Scientist: A lysine on one helix of our target, a bacterial DUF1330 domain-containing protein, faces a cluster of aspartates on an antibody Fv.

The target sequence is: MTAYAILQADITDLDRYESYKPLAAASVAEYGGSYLLRGGDVVSLEGSPPRSRTVILEFESMDAAKRWYESASYSEARPIRQSASEGSLYLVEA

The starting Fv is: VH: QVQLVQSGAEVKKPGASVKVSCKASGYTFTDYVAHWVRQAPGQGLEWMGRILLKNGNTKYAPRLQDRVTMTRDTSTSTVYMELSSLRSEDTAVYYCARSDIYNPYGLEYWGQGTTVTVSS VL: DVVMTQSPLSLPVTLGQPASISCKSSQSLQDSDGDIYLNWFQQRPGQSPRRLIYEGSKRDSGVPDRFSGSGSGTDFTLKISRVEAEDVGVYYCMQDKIEPLTFGQGTRLEIK

Predicted structure:
Amino acid sequence: MTAYAILQADITDLDRYESYKPLAAASVAEYGGSYLLRGGDVVSLEGSPPRSRTVILEFESMDAAKRWYESASYSEARPIRQSASEGSLYLVEA
Amino acid sequence: QVQLVQSGAEVKKPGASVKVSCKASGYTFTDYVAHWVRQAPGQGLEWMGRILLKNGNTKYAPRLQDRVTMTRDTSTSTVYMELSSLRSEDTAVYYCARSDIYNPYGLEYWGQGTTVTVSS
Amino acid sequence: DVVMTQSPLSLPVTLGQPASISCKSSQSLQDSDGDIYLNWFQQRPGQSPRRLIYEGSKRDSGVPDRFSGSGSGTDFTLKISRVEAEDVGVYYCMQDKIEPLTFGQGTRLEIK
């Protein structure tokens, strides 16, 4: 089943976040992922306002998405994102 | 200096397959992503897909994904694109292009192109 | 798929005069952090495409400074401040925000 990785974040250090993005893109390509949504405008309709940045990745399976997240290449990128932003990253099966 | 040298022109009949090669030199082959882009006569550019040269992982344009296969041979620094079940509308110049793995869609260097003609 | 629409499709220009090519996308190519996923390519007669501009406005190595890219959101422009004879060819915009990568239909620049 297709799986989605959903990142919802507020960037707190733009320069560090910009150094994260190339590393993230490389890891996504390495593990066969595709960007479906990449930092588009957010319109709040109900409830608490969402975080300002949303990224959605598509992977062929939940296992592929987990391997991506746990990969050496994404593990290099992950602490940079975590130090430069606040938010959540989670997987959803279609 | 970076060079992408493609195989020569091909003439094919409908229903056949074609395999185009793209030999890379002047850089560390496995640090890059290869893309294939085609251009029908008098038409614009169509992205066909990409292959990560480090591990061979591929993604194809949805319109072509059931007919296209991309492979690489790291020992010869060569990328291949095979298109099956050829139709007359597949007549085009086929380009390989290269991107840095940290900017994987940049298409910063292009091969010379390979003309594929599909005619009955 | 992101649809990329160029205008004009044919652009006759007098040598030494400016030229401007528009590219519109069916969805924003701007990231929430300000990054732009828009590229410009030049294809001279009988040649492969060559990248001119990446990230909306950054010139590739060896590209003359008479070429400039600008724009945001869904509207982008390539400008040539003073057209030279070597600028004849077809110009394409391309989005690289999401797959599949998609190109505009091309703008043919000609010297009149």
């Amino acid at each position: 089943m297709t799986a989605y990785a959903i990142l919802q974040a507020d960037i707190t250090d733009l320069d560090r976040y910009e150094s994260y993005k190339p590393l993230a893109a490389a890891s996504v390509a390495e593990y066969g992922g595709s960007y479906l949504l990449r930092g588009g405008d957010v319109v709040s309709l109900e409830g608490s306002p969402p975080r300002s940045r949303t990224v959605i990745l598509e992977f062929e399976s939940m296992d592929a998405a987990k391997r991506w997240y746990e990969s050496a290449s994404y593990s290099e990128a992950r602490p940079i994102r975590q130090s430069a932003s606040e938010g959540s990253l989670y997987l959803v099966e279609a | 200096q970076v060079q992408l040298v493609q195989s020569g022109a091909e003439v094919k009949k409908p229903g056949a397959s074609v395999k185009v090669s793209c030999k890379a030199s002047g850089y560390t082959f496995t640090d890059y992503v290869a893309h294939w882009v085609r251009q029908a006569p008098g038409q614009g550019l169509e992205w066909m897909g990409r292959i990560l040269l480090k591990n061979g992982n591929t993604k194809y344009a949805p319109r072509l994904q059931d007919r296209v296969t991309m492979t690489r041979d790291t020992s010869t620094s060569t990328v291949y694109m095979e298109l099956s079940s050829l139709r007359s509308e597949d007549t085009a110049v086929y380009y390989c292009a290269r991107s840095d793995i940290y900017n994987p869609y940049g298409l910063e260097y292009w091969g010379q192109g390979t003309t594929v003609t599909v005619s009955s | 798929d992101v649809v990329m629409t160029q205008s004009p499709l044919s652009l006759p220009v007098t040598l030494g005069q400016p030229a401007s090519i528009s590219c519109k996308s069916s969805q924003s190519l701007q990231d929430s952090d300000g990054d732009i996923y828009l590229n410009w390519f030049q294809q001279r007669p009988g040649q492969s495409p060559r990248r001119l501009i990446y990230e909306g406005s950054k010139r590739d190595s060896g590209v003359p400074d008479r070429f400039s890219g600008s724009g945001s959101g869904t509207d982008f422009t390539l400008k040539i401040s003073r057209v030279e004879a070597e600028d004849v060819g077809v110009y394409y915009c391309m989005q690289d925000k999401i797959e599949p990568l998609t190109f505009g239909q091309g703008t043919r620049l000609e010297i009149k």

How should I read the comparisons?

Colleague: Every structure and binding outcome here comes from computation, not experiment. H: and L: mark the antibody's heavy and light chains, numbered sequentially, and unprefixed residues are the target's. Each design is built on and compared with the baseline, the best so far.

Scientist: What does H:N55R + H:K59S do? H:Asn55 hydrogen-bonds to the Glu30 backbone, and H:Lys59 to Ser34.

Colleague: It is predicted to be strongly deleterious. The antibody cannot be placed reliably, so lost CDR-H2 hydrogen bonds are only a possible cause.

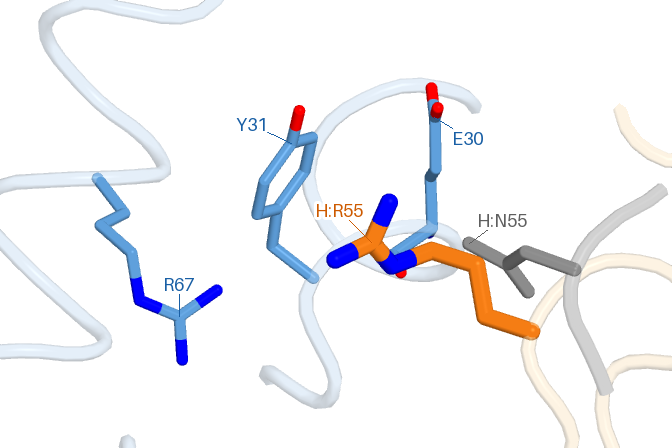
H:N55R is shown near Glu30 and Tyr31, with the old side chain gray, the new one orange and target residues blue. The close-ups each come from a single predicted structure, whose polar contacts are dashed; the description keeps to bonds found in a majority of the models.

Scientist: And H:K59N + L:D33Q + L:K97T? Besides the Ser34 bond, this involves L:Asp33, salt-bridged to Lys21 and Arg53 near Glu18, and L:Lys97, which lies against Arg38 and hydrogen-bonds with it.

Colleague: That is predicted to be deleterious. L:Gln33 hydrogen-bonds to Lys21 and Arg53, but H:Asn59 only grazes Ser34, and L:Thr97 keeps just its backbone bond to Arg38. Those losses may outweigh any gain.

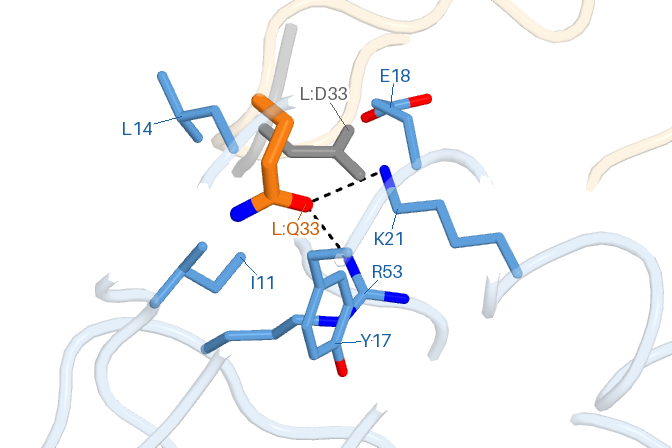
L:D33Q is shown among Ile11, Leu14, Lys21 and Arg53.

Scientist: What about H:N55D + L:D33R, at the Glu30 backbone bond and those same salt bridges?

Colleague: The pair is predicted to be strongly deleterious. Its geometry is uncertain, though Lys21 and Arg53 would plausibly repel an arginine.

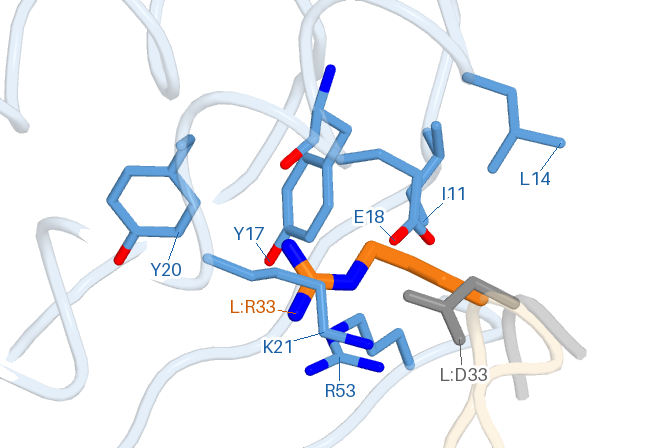
L:D33R is overlaid on the baseline pose near Glu18, Lys21 and Arg53.

Scientist: H:Arg50 hydrogen-bonds to the Gly33 backbone, and L:Asp31 forms salt bridges with Lys21 and Arg53. How does H:R50I + L:D31I fare?

Colleague: It is predicted to be severely deleterious, with no dependable arrangement. Isoleucine's side chain can supply neither interaction, which may be why.

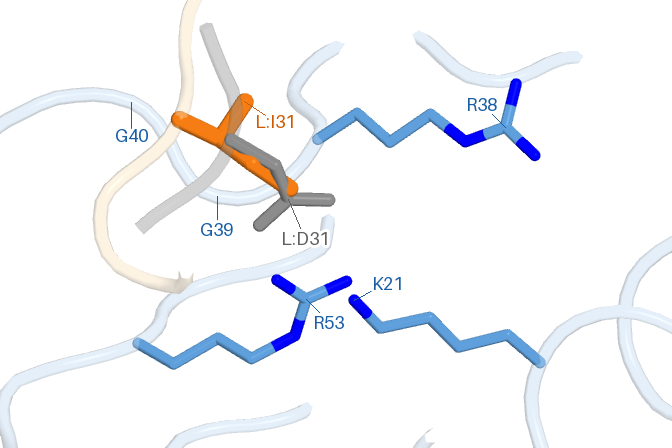
L:D31I appears with Lys21, Gly39 and Arg53.

Scientist: And L:S32D + L:K97F? L:Ser32 hydrogen-bonds to Arg53 and, backbone to backbone, to Gly39, while L:Lys97 holds Arg38.

Colleague: This design is predicted to be deleterious. Its placement is too uncertain for contacts to explain why.

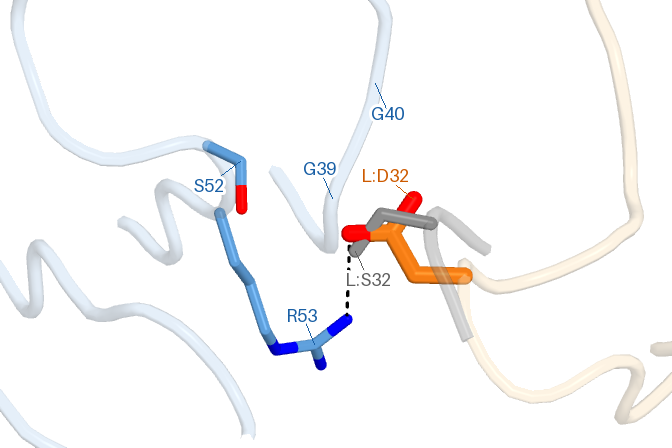
L:S32D is drawn beside Gly39 and Arg53.

Scientist: Suppose it is L:S32D + L:D96H + L:K97F, also changing L:Asp96, which skims Arg38?

Colleague: That too is predicted to be deleterious. L:Asp32 pairs with Arg53, L:Phe97 rests against Arg38, and L:His96 stays peripheral. However, L:Asp33 loses its Arg53 bridge and L:Tyr37 its Lys21 bond, so the added charge may merely displace existing interactions.

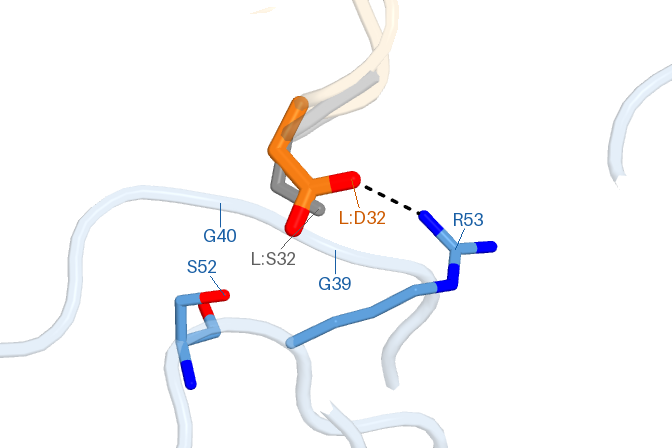
L:S32D is shown with Gly39, Gly40, Ser52 and Arg53.

Scientist: What of H:N57E + L:Y37A? H:Asn57 bonds to the Glu30 backbone, and L:Tyr37 bonds to Lys21 and leans on Arg38.

Colleague: Together they are predicted to be strongly deleterious. No trustworthy pose emerges, but removing the ring beside Arg38 could leave a gap.

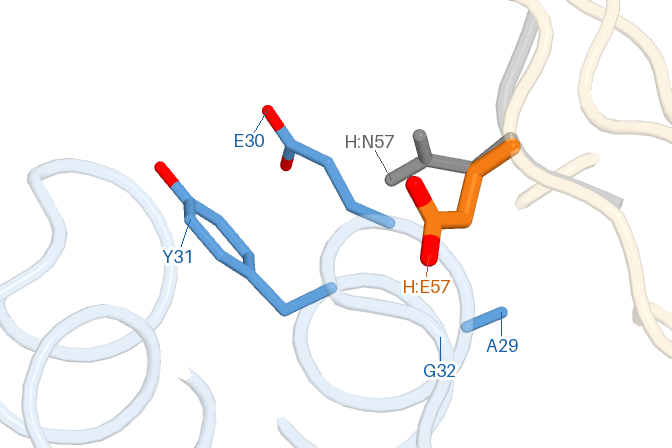
H:N57E appears near Glu30 and Gly32.

Scientist: H:Tyr102 covers Pro22, Leu23 and Ala26, and L:Ser32 meets Gly39 and Arg53. What happens with H:Y102A + L:S32E?

Colleague: The effect is predicted to be strongly deleterious. The new contacts are unresolved, although alanine is probably too small to cover that nonpolar helix surface.

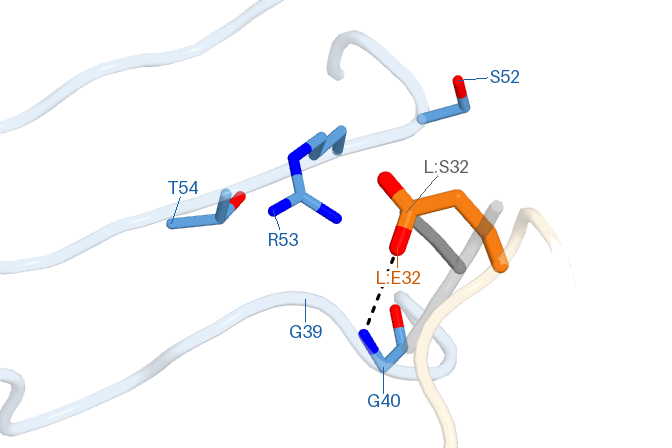
L:S32E is drawn with Gly39, Ser52 and Arg53.

Scientist: And L:D33T + L:I98V? L:Asp33 bridges Lys21 and Arg53 beside Glu18, and L:Ile98 contacts Tyr35 and Leu36.

Colleague: This is predicted to be strongly beneficial, and both edits enter the baseline. L:Thr33 nestles against Leu14, Tyr17, Lys21 and Arg53 and hydrogen-bonds to Glu18 and Lys21, while L:Val98 retains Tyr35. Threonine likely relieves repulsion from Glu18 and offers a methyl group to a partly nonpolar pocket, though neither edit is isolated.

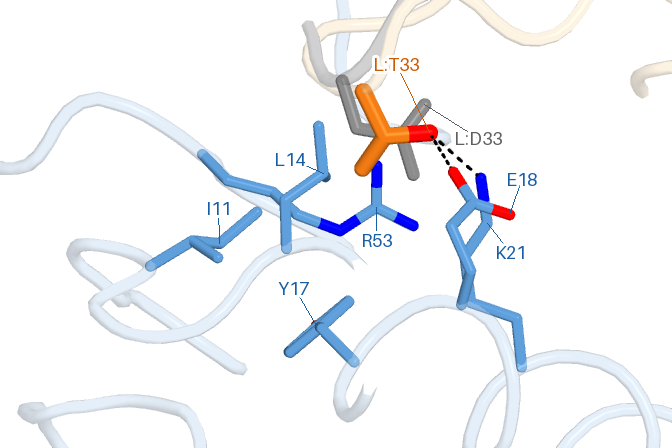
L:D33T is shown among Leu14, Tyr17, Glu18, Lys21 and Arg53.

Scientist: How about H:I101V + L:Y37I, where the old residues rest on Ala26 and Arg38, respectively?

Colleague: It is predicted to be strongly deleterious. H:Val101 still reaches Ala26, but L:Ile37 hardly meets Arg38, and L:Lys97's backbone loses its bond there. Weaker support for Arg38 seems the likelier cause.

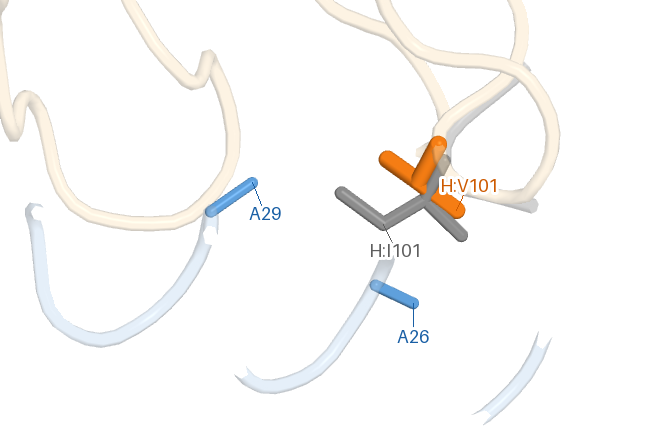
H:I101V appears beside Ala26 and Ala29.

Scientist: And H:N57S + L:D35R? H:Asn57 bonds to Glu30's backbone, and L:Asp35 pairs with Lys21 near Glu18.

Colleague: The combination is predicted to be severely deleterious. H:Ser57 bonds to Gly32's backbone instead, while L:Arg35 puts positive charge beside Lys21, probably turning attraction into repulsion.

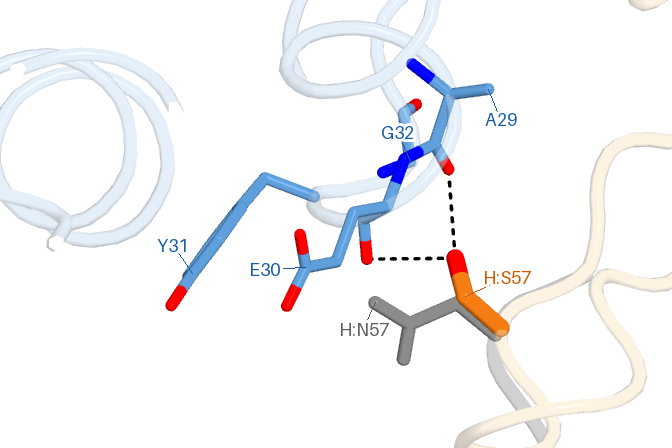
H:N57S is shown with Glu30, Tyr31 and Gly32.

Scientist: What does H:Y102V + L:S32T + L:K97S do? The old residues meet the Pro22 patch, Gly39 with Arg53, and Arg38, respectively.

Colleague: It is predicted to be deleterious. L:Thr32 preserves serine's contacts, but H:Val102 only brushes Pro22 and Ala26, and L:Ser97 retains just its backbone bond. The shorter side chains presumably bury less surface.

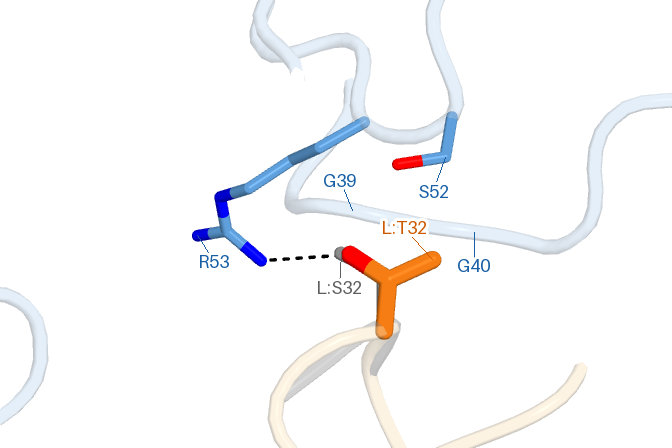
L:S32T is drawn near Gly39 and Arg53.

Scientist: And L:T33D + L:K97F, changing the threonine in the Leu14 pocket and the lysine along Arg38?

Colleague: That is predicted to be strongly deleterious. L:Asp33 pairs with Lys21 but gives up Leu14 and Tyr17 and faces Glu18's like charge. L:Phe97 touches Arg38 without hydrogen bonds, so both edits may contribute.

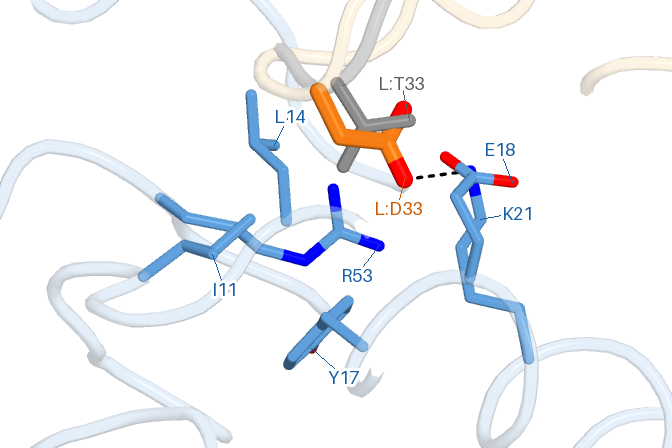
L:T33D appears with Leu14, Tyr17, Glu18 and Lys21.

Scientist: What about H:N57V + H:Y105D + L:D96N? H:Asn57 has its Glu30 bond, while H:Tyr105 and L:Asp96 only skim Arg38.

Colleague: These edits are predicted to be beneficial, and all join the baseline. H:Val57 lightly brushes Ala29 through Gly32, H:Asp105 has no consistent contact, and L:Asn96 still skims Arg38. H:Pro104 gains contact with Ala29, but the contacts do not clearly explain the improvement.

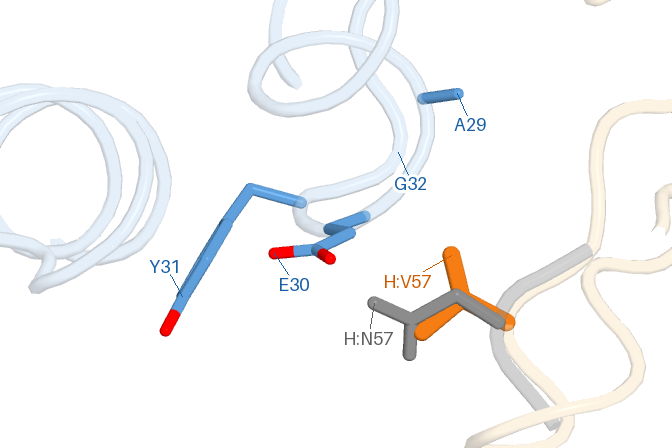
H:N57V is shown beside Ala29, Glu30, Tyr31 and Gly32.

Scientist: How does H:I101V + L:T33D fare, at the Ala26 contact and the Leu14 pocket?

Colleague: It is predicted to be deleterious. H:Val101 keeps Ala26, while L:Asp33 again trades pocket contacts for a Lys21 bridge beside Glu18, plausibly a poor exchange. H:Lys59 also loses a salt bridge to Glu58.

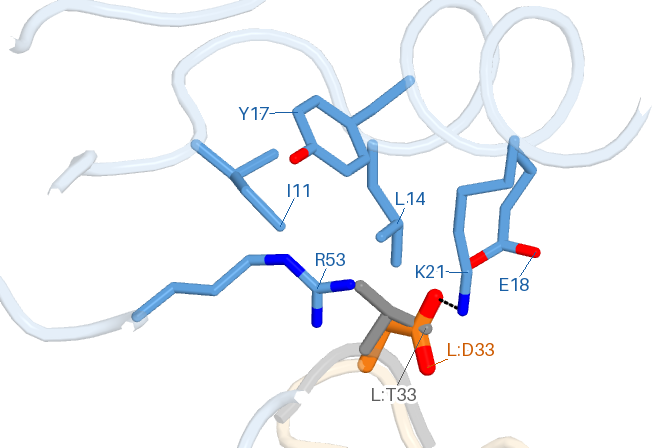
L:T33D is drawn among Leu14, Glu18, Lys21 and Arg53.

Scientist: And H:K59N + L:D35K? In this baseline H:Lys59 touches Gly32, bonds to Ser34 and pairs with Glu58, while L:Asp35 pairs with Lys21.

Colleague: The design is predicted to be strongly deleterious. It has no reliable pose, but neither replacement could keep its predecessor's salt bridge, which may explain the drop.

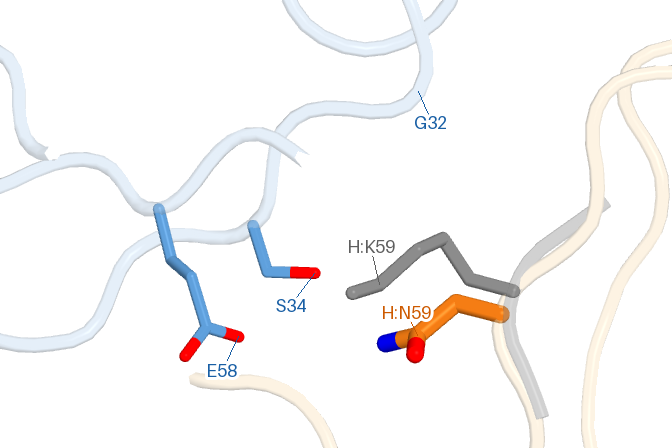
H:K59N is overlaid on the baseline pose near Gly32, Ser34 and Glu58.

Scientist: What of H:P104L + L:D31T + L:K97V? H:Pro104 sits against Ala25 and Ala29, L:Asp31 bridges Lys21 and Arg53, and L:Lys97 holds Arg38.

Colleague: It is predicted to be severely deleterious. H:Leu104 makes no lasting contact, L:Thr31 touches Arg38 and Gly39 without salt bridges, and L:Val97 meets Arg38 without the backbone bond. The losses probably add up.

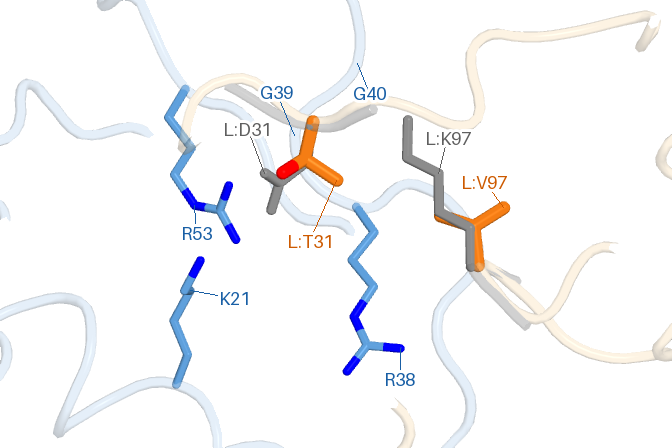
L:D31T + L:K97V is shown with Lys21, Arg38, Gly39 and Arg53.

Scientist: Which design is best overall?

Colleague: The one carrying H:N57V + H:Y105D + L:D33T + L:D96N + L:I98V, predicted to bind far better than the start, with a confidently modelled interface.

Its sequence is: VH: QVQLVQSGAEVKKPGASVKVSCKASGYTFTDYVAHWVRQAPGQGLEWMGRILLKNGVTKYAPRLQDRVTMTRDTSTSTVYMELSSLRSEDTAVYYCARSDIYNPDGLEYWGQGTTVTVSS VL: DVVMTQSPLSLPVTLGQPASISCKSSQSLQDSTGDIYLNWFQQRPGQSPRRLIYEGSKRDSGVPDRFSGSGSGTDFTLKISRVEAEDVGVYYCMQNKVEPLTFGQGTRLEIK

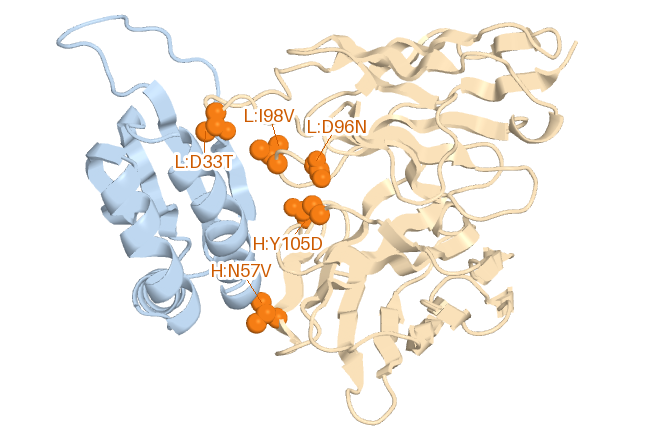
The final complex shows the target in pale blue and the binder in pale orange, with side chains changed from the start as orange spheres.

Scientist: So what does this target want from a binder?

Colleague: The predictions favor aspartates at L:31 and L:35 for Lys21, with L:Asp31 also reaching Arg53. Between them, they favor a small hydroxyl side chain at L:32 beside Gly39, and neutral threonine at L:33, where Glu18 adjoins a partly nonpolar pocket. Arg38 appears to want the ring of L:Tyr37 and the long chain of L:Lys97. The helix face from Pro22 to Ala29 suits nonpolar cover from H:Ile101, H:Tyr102 and H:Pro104, while H:Arg50, H:Asn55 and H:Lys59 supply hydrogen bonds from Glu30 to Ser34.

Because the edits come in groups, these preferences are inferences. They argue against positive charge near Lys21, acidic residues at L:32 or L:33, shrinking the tyrosines at H:102 and L:37, and removing the polar contacts at H:50, H:55 and H:59.